Bovine angiogenin-2 is a member of the ribonuclease A family. The site addressed by this antibody Fv comprised arginine-rich helices and a loop running between two of them.

Target sequence: QNDAYRGFLRKHYDPSPTGHDDRYCNTMMERRNMTRPCKDTNTFIHGNSDDIRAVCDDRNGEPYRNGLRRSRSPFQVTTCRHRGGSPRPPCRYRAFRANRVIVIRCRDGFPIHLEENFIPPRP

Starting Fv: VH: QVQLQESGPGLVKPSQTLSLTCSFSGFSGSTSGMNFGWIRQPSGKGLEWLAYIRYDDKKYYNPSLKSRLTISKDTSKNQVSLKITSVTAADTAVYFCARLLSTDFDYWGQGTLVTVSS VL: DIQMTQSTSSLSASVGDRVTITCRASQRVDIFLAWYQQKPGKAVKLLIYYADNLESGVPSRFSGSGSGTDYTLTISSLQQEDFATYFCQQALNDPWTFGQGTKLEIK

Backbone model:
Amino acid sequence: QNDAYRGFLRKHYDPSPTGHDDRYCNTMMERRNMTRPCKDTNTFIHGNSDDIRAVCDDRNGEPYRNGLRRSRSPFQVTTCRHRGGSPRPPCRYRAFRANRVIVIRCRDGFPIHLEENFIPPRP
Amino acid sequence: QVQLQESGPGLVKPSQTLSLTCSFSGFSGSTSGMNFGWIRQPSGKGLEWLAYIRYDDKKYYNPSLKSRLTISKDTSKNQVSLKITSVTAADTAVYFCARLLSTDFDYWGQGTLVTVSS
Amino acid sequence: DIQMTQSTSSLSASVGDRVTITCRASQRVDIFLAWYQQKPGKAVKLLIYYADNLESGVPSRFSGSGSGTDYTLTISSLQQEDFATYFCQQALNDPWTFGQGTKLEIK
Repeated sequence: QNDAYRGFLRKHYDPSPTGHDDRYCNTMMERRNMTRPCKDTNTFIHGNSDDIRAVCDDRNGEPYRNGLRRSRSPFQVTTCRHRGGSPRPPCRYRAFRANRVIVIRCRDGFPIHLEENFIPPRP
Repeated sequence: QVQLQESGPGLVKPSQTLSLTCSFSGFSGSTSGMNFGWIRQPSGKGLEWLAYIRYDDKKYYNPSLKSRLTISKDTSKNQVSLKITSVTAADTAVYFCARLLSTDFDYWGQGTLVTVSS
Repeated sequence: DIQMTQSTSSLSASVGDRVTITCRASQRVDIFLAWYQQKPGKAVKLLIYYADNLESGVPSRFSGSGSGTDYTLTISSLQQEDFATYFCQQALNDPWTFGQGTKLEIK
């Protein structure tokens, strides 16, 4: 489980973002090894990792379809979407900021997958 | 070739304000989208992170020193500056500037020694 | 604050040796660990980021490992140019903090 959780953190967790714009996305996707080939969409969750782990139990999470769990509290996130064109570097991304609940898969109390296709309910 | 170069006063008297400038060059393209920080090292001791400034001018300071620190940038001059007020002998150190990439510093200057002495 | 401890301040080794430098965090830092090399009069050099990612241009004899609180930097076959001081850094929590350094010296 440590390997799957470590992979989740590399792909989806940034505790101290140095930005939230297209340049941030281009840098992060490259340094987190998601550009060979250019991954189409990836979300980075900001804040405290303990709050993300709490989604895996009733402290901050609730059951969601297909064995996933949805957070009770929102998280600041930055979603990076590939602009299209070449599937190889240099990858160009457009950044989207949001404050929203997340949907994750957990194993043994640790996040192992973030559901990118979740559309949060409108307030 | 990427270079960062610190410049400072060398010698500063106690209670004065220490001013440091970092000039950077050799980056391809615009530097307006880059983040920079300051780290210091007292003689024979470890490194201490001081501050960083984001491309959008948001600033972060080491909490233990925050009341005395001011970081700023001038992208038209390719410079980042740090001021430390009310210096004491404890502020004697080599001061480094560095580019912040994500959460790590990938390019550093050679450092500039500042001595605080009466 | 997360304290980073490098329990060995100085190591002696010969060219060709396998060298391991350790770093312990006072709290879990997960992947948010970097290693730096410092030589007198030279700019500090990033070696490893995110615990085990080798920075571009750094020789493959350098590697990082560890998770949670315990991390190591390994030099598989020490070269003359590797005699330097090595620092770890955590970047999970503000303030970002560094270890006190491990000086690697010629035996």

All structures and effects on binding described here came from computational prediction, not laboratory measurement. Numbering is sequential along each chain. Binder residues are marked VH or VL, and unmarked residues belong to the target. Each mutant was built on, and compared with, the best design so far, called the template.

## Mutant 1

VL Leu92, which rested against Tyr13 and Pro15, was changed to Val. Predicted affinity went down, and the mutation was dropped. The Fv shifted: VL Val92 made only a backbone hydrogen bond to Ser49, and VH Tyr55 lost contacts with Gly19 and Asp21. Valine was probably too short to fill the same space.

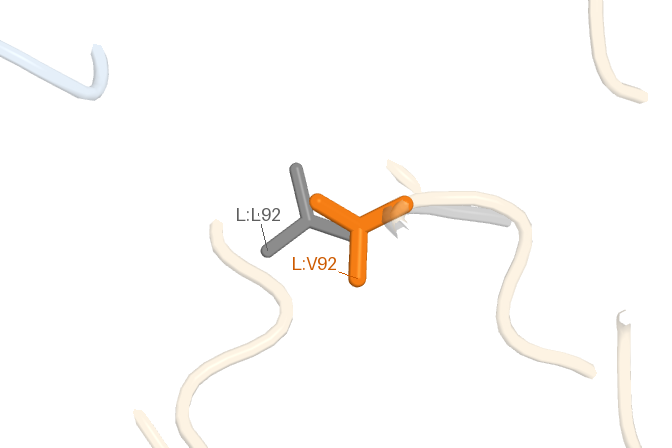
VL Leu92 to Val, with the old binder overlaid on the new pose, old side chain gray and new orange; target residues, otherwise blue, are too distant to appear. The close-ups each come from a single predicted structure, whose polar contacts are dashed; the text goes by what most predictions agree on, which may be fewer bonds.

## Mutant 2

VH Leu101 to Ser was paired with VL Asp30 to Tyr. The leucine had touched Thr27 and Arg31, the aspartate Leu9. Modelled binding remained comparable, and the template stayed. VL Tyr30 covered Tyr5 and Leu9, while VH Ser101 traded its packing for a backbone hydrogen bond to Thr18. Gain and loss may have cancelled.

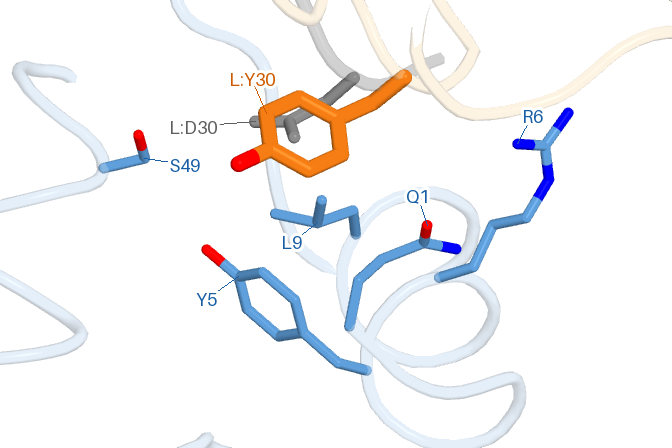
VL Asp30 to Tyr, near Tyr5, Arg6 and Leu9.

## Mutant 3

VH Arg54 to Gln and VL Asn53 to Ser replaced residues that lay against Thr18 and hydrogen-bonded to Arg10, respectively. Together they had no clear effect on predicted binding and were not kept. VH Gln54 retained Thr18 and bonded to the Pro17 backbone, perhaps offsetting the lost bond to Arg10.

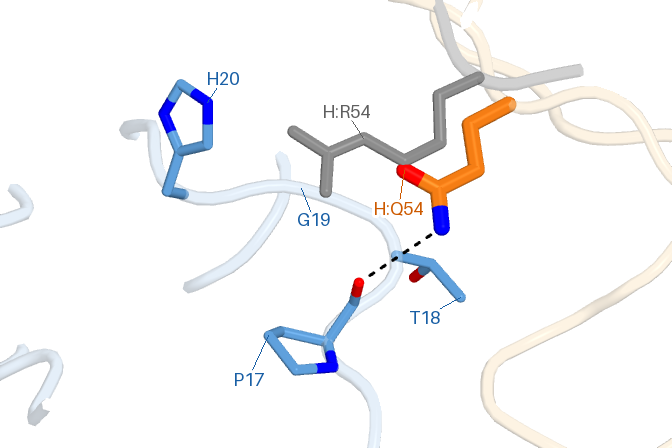
VH Arg54 to Gln, beside Pro17 through His20.

## Mutant 4

VH Asp104 to Pro came with VL Asp94 to Leu. The first aspartate had formed a salt bridge with Arg31; the second had no consistent partner. Computed binding was up, and this became the template. VH Pro104 only grazed Arg31, VL Leu94 made no lasting contact, and VH Asn35 gained packing against Thr18. With two bonds to Arg10 also lost, the contacts did not explain the gain.

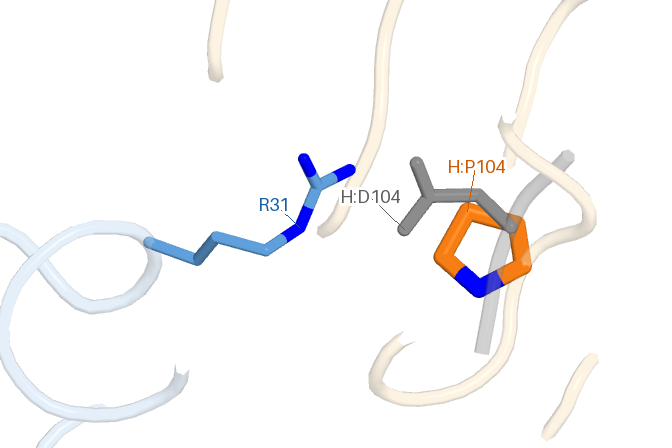
VH Asp104 to Pro, beside Arg31.

## Mutant 5

VH Ser102, hydrogen-bonded to Arg31, was changed to Thr. Binding was expected to persist about unchanged, so serine stayed. Threonine preserved the bond and packed against Met28 and Arg31, but VH Leu100 lost Thr18, possibly an even exchange.

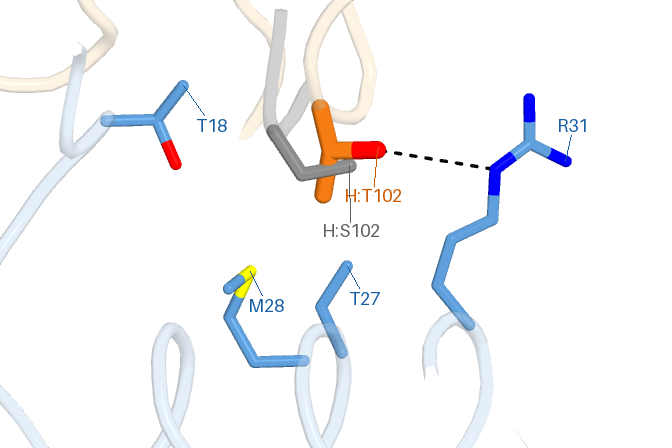
VH Ser102 to Thr, near Thr27, Met28 and Arg31.

## Mutant 6

VH Gly33 to Ser and VH Pro104 to Glu altered residues that only brushed Arg23 and Arg31, respectively. Against the template, the pair was predicted to leave binding much the same and was set aside. VH Ser33 leaned on Arg23, and VH Glu104 restored the salt bridge to Arg31, suggesting that this bridge was worth little.

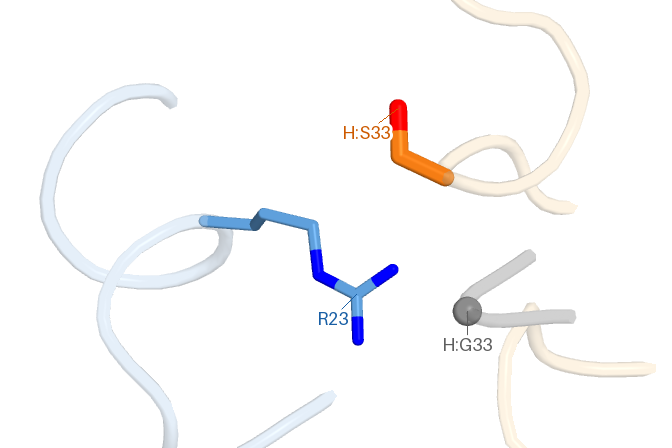
VH Gly33 to Ser, beside Arg23.

## Mutant 7

This mutant combined VH Gly33 to Ser, VL Asp30 to Tyr and VL Asn93 to Lys. The glycine had skimmed Arg23, the aspartate had contacted Gln1 and Leu9, and the asparagine had no regular partner. Predicted affinity rose, and all three entered the template.

VL Lys93 formed a salt bridge with target Asp50, and VL Tyr30 lay against Tyr5 and Leu9 with a backbone bond to Arg6. VH Ser33 stayed peripheral. Charge pairing and aromatic packing plausibly helped, although no mutation was tested alone.

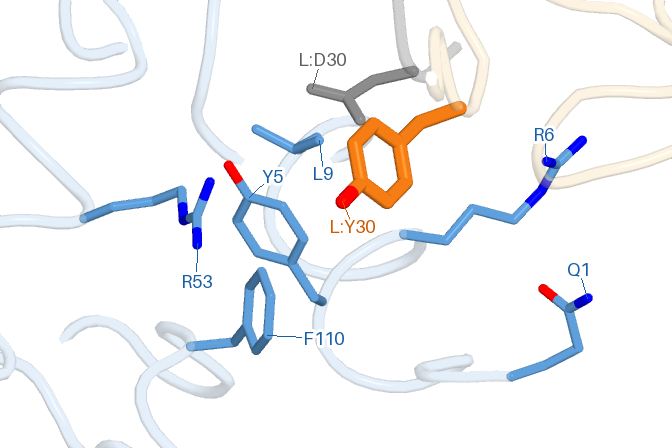
VL Asp30 to Tyr, among Tyr5, Arg6, Leu9 and Phe110.

## Mutant 8

VH Ser28 to Gln accompanied VL Asn53 to Asp. The serine's backbone had bonded to Arg23, and the asparagine to Arg10, Asn33 and the Arg31 backbone. Modelled binding deteriorated, and neither was kept. VL Asp53 formed a salt bridge with Arg10, but VH Gln28 disengaged and the Fv moved. Lost packing against Thr18, Thr27 and Met28 may have outweighed the bridge.

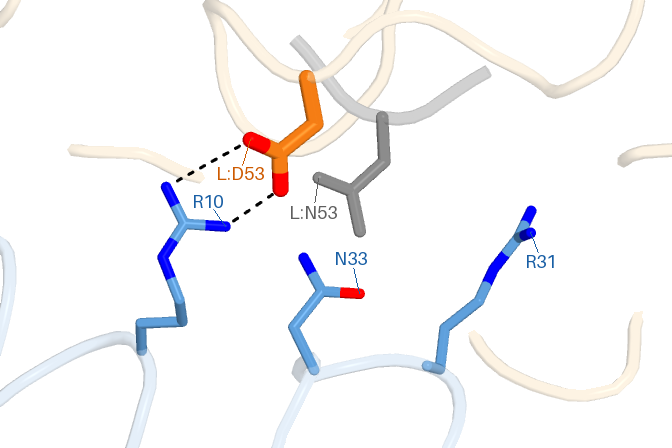
VL Asn53 to Asp, near Arg10, Arg31 and Asn33.

## Mutant 9

The mutations were VH Met34 to Tyr, VH Thr103 to Lys and VL Tyr50 to Asp. The methionine had grazed Thr18 and Arg23, and the threonine Ser16; the tyrosine had packed against Arg31 and Arg32, hydrogen-bonding to the latter. Together they severely impaired predicted binding and were discarded.

VL Asp50 formed salt bridges with both arginines, VH Lys103 pressed against Arg31, and VH Tyr34 found no partner. Losing the ring, or placing lysine beside arginine, could have been responsible.

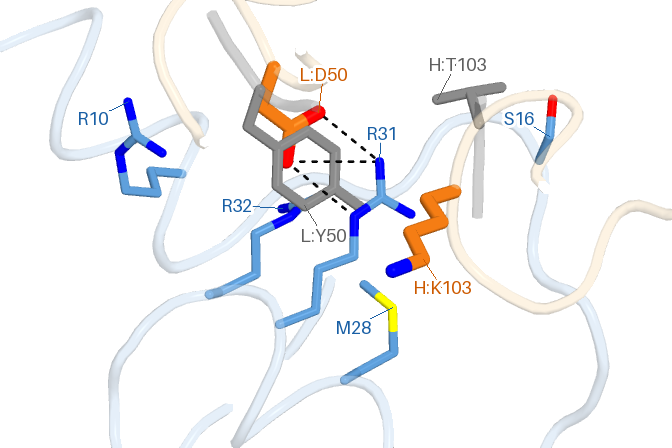
VL Tyr50 to Asp and VH Thr103 to Lys, near Ser16, Arg31 and Arg32.

## Mutant 10

VL Tyr50, lying against Arg31 and Arg32, was changed to Ile. The computed result was flat, and tyrosine stayed. Isoleucine packed against Arg10 and Arg32 without a hydrogen bond, suggesting that nonpolar bulk mattered more here than the hydroxyl.

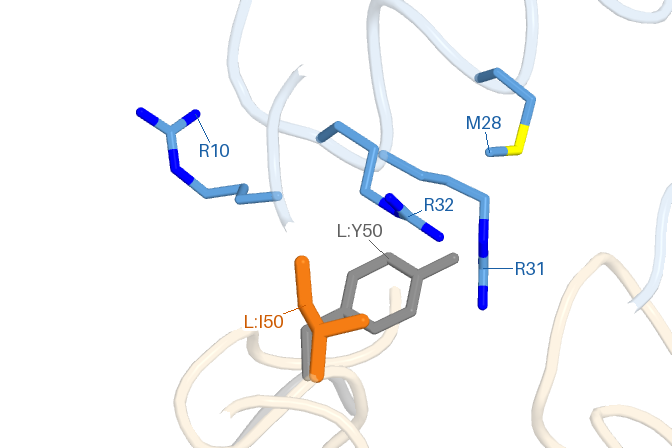
VL Tyr50 to Ile, near Arg10, Arg31 and Arg32.

## Mutant 11

VL Asn53, hydrogen-bonded to Arg10, Asn33 and the Arg31 backbone, was changed to Ser alone. Binding was expected to improve, making this the template. Serine scarcely reached Arg10, so the contacts offered no explanation. The same mutation had brought no gain in mutant 3, with a companion mutation and an earlier template.

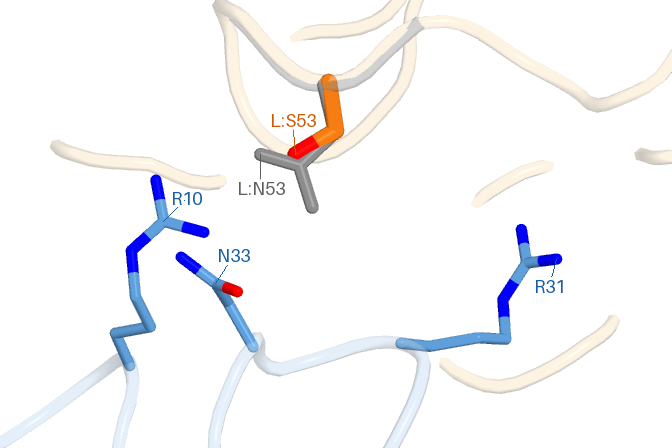
VL Asn53 to Ser, near Arg10, Arg31 and Asn33.

## Mutant 12

VH Thr103 to Leu joined VL Tyr50 to Asp and VL Lys93 to Glu. The threonine had contacted Pro15 and Ser16, the tyrosine Arg31 and Arg32, and the lysine target Asp50. The result was predicted to be a far poorer binder, and the template stood.

VL Asp50 paired with Arg10 and Arg32, but VH Leu103 made only glancing contacts and VL Glu93 lost the salt bridge. Repulsion from target Asp50 may have compounded the lost packing.

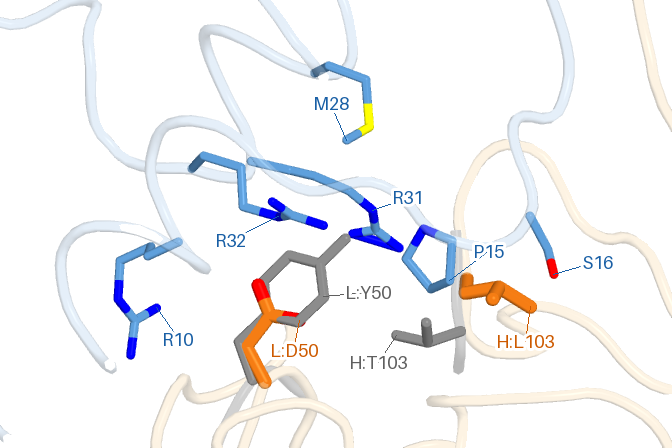
VL Tyr50 to Asp and VH Thr103 to Leu, near Arg10, Pro15, Ser16 and Arg32.

## Mutant 13

VH Leu101 to His, VL Tyr50 to Gln and VL Ala51 to Trp were combined. The leucine had rested on Arg31 and the tyrosine on Arg31 and Arg32, while the alanine had brushed Arg6. Predicted affinity fell, and none was retained.

VH His101 kept Arg31, VL Gln50 bonded to Arg32 and the Arg31 backbone, and VL Trp51 packed against Arg6. However, VL Glu55 lost its bridge to Arg31, which may have contributed alongside the missing tyrosine ring.

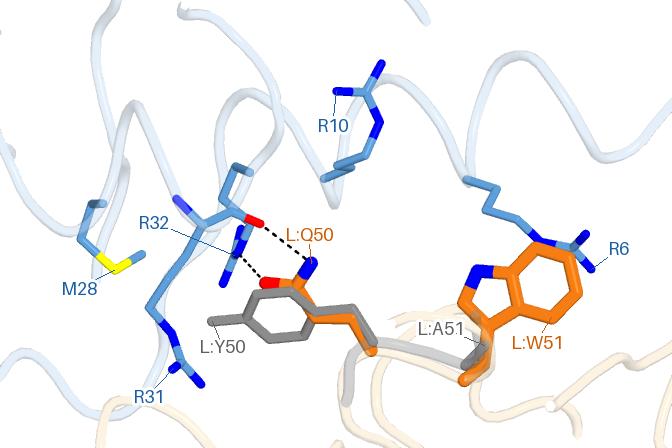
VL Tyr50 to Gln and VL Ala51 to Trp, near Arg6, Arg31 and Arg32.

## Mutant 14

VH Asn35 to Val was paired with VH Tyr52 to His. The asparagine had bonded to the Ser16 and Pro17 backbone and touched Thr18; the tyrosine had skimmed Pro15 and Ser16. Modelled binding deteriorated, and both were dropped. VH Val35 kept only Thr18, and VH His52 had no stable contact. Valine's side chain cannot form hydrogen bonds, which likely loosened the hold on the loop.

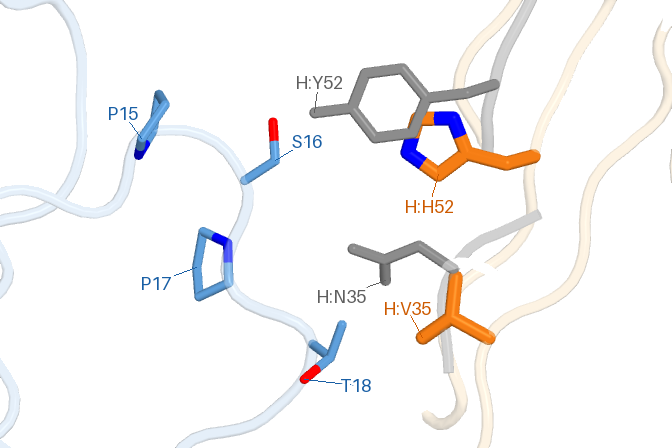
VH Asn35 to Val and VH Tyr52 to His, beside Pro15 through Thr18.

## Mutant 15

This mutant carried VL Arg28 to Tyr, VL Tyr50 to Glu and VL Glu55 to Gln. The original residues had, respectively, grazed Asn2, packed against Arg31 and Arg32, and formed a salt bridge with Arg31. The set greatly impaired predicted binding and was rejected.

VL Tyr28 touched Gln1 and VL Glu50 paired with Arg32, but neither VL Glu50 nor VL Gln55 held Arg31, a plausible cause.

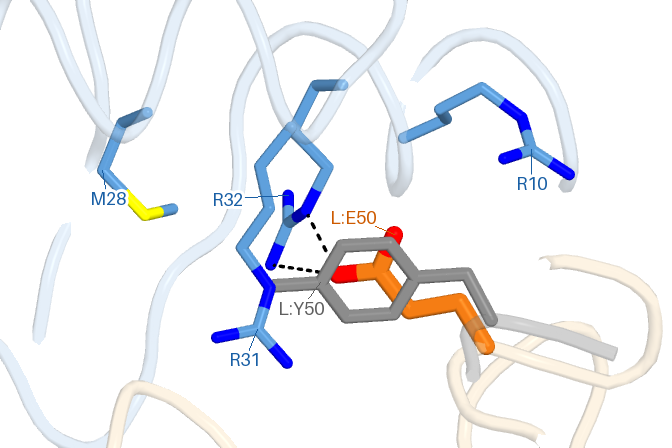
VL Tyr50 to Glu, near Arg10, Arg31 and Arg32.

## Mutant 16

VH Arg54 to Trp came with VH Leu100 to Glu and VL Tyr50 to Trp. The arginine had brushed Pro17, and the leucine Ser16 and Thr18, while the tyrosine had held Arg31 and Arg32. Computed binding was sharply down, and the template stayed. No reliable arrangement of the complex emerged, so contacts could not explain the loss.

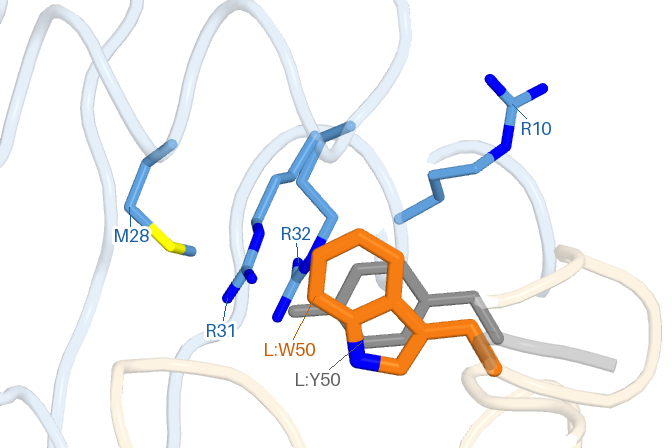
VL Tyr50 to Trp, with Arg10, Met28, Arg31 and Arg32.

## The resulting design

Mutant 11 was the best overall, with far better predicted binding than the start and a confidently modelled interface. It carried VH Gly33 to Ser, VH Asp104 to Pro, VL Asp30 to Tyr, VL Asn53 to Ser, VL Asn93 to Lys and VL Asp94 to Leu.

Final Fv: VH: QVQLQESGPGLVKPSQTLSLTCSFSGFSGSTSSMNFGWIRQPSGKGLEWLAYIRYDDKKYYNPSLKSRLTISKDTSKNQVSLKITSVTAADTAVYFCARLLSTPFDYWGQGTLVTVSS VL: DIQMTQSTSSLSASVGDRVTITCRASQRVYIFLAWYQQKPGKAVKLLIYYADSLESGVPSRFSGSGSGTDYTLTISSLQQEDFATYFCQQALKLPWTFGQGTKLEIK

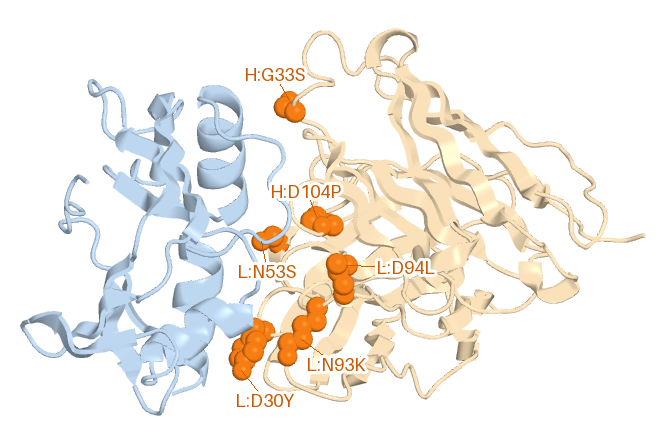
The final complex, target pale blue and binder pale orange, with side chains that differ from the start as orange spheres.

The predictions favored hydrogen bonds along the target's loop and packing against its helices. VH Asn35, VH Ser102 and VH Thr103 supplied small polar residues to the loop, with VH Tyr55 resting alongside. VL Tyr30, VL Ile31 and VL Phe32 covered the surface from Tyr5 to Pro15, and VL Leu92 fared better than valine. VH Leu101, VL Tyr49 and VL Tyr50 surrounded Arg31. Salt bridges joined VL Asp52 to Arg10, VL Glu55 to Arg31 and VL Lys93 to target Asp50.

The predictions also favored a small serine at VL position 53 and tyrosine or isoleucine at VL position 50. They argued against removing polar anchors on the loop, and especially against trading packing for charge: despite the nearby arginines, every mutant with an acid at VL position 50 fared far worse, although each also carried other mutations.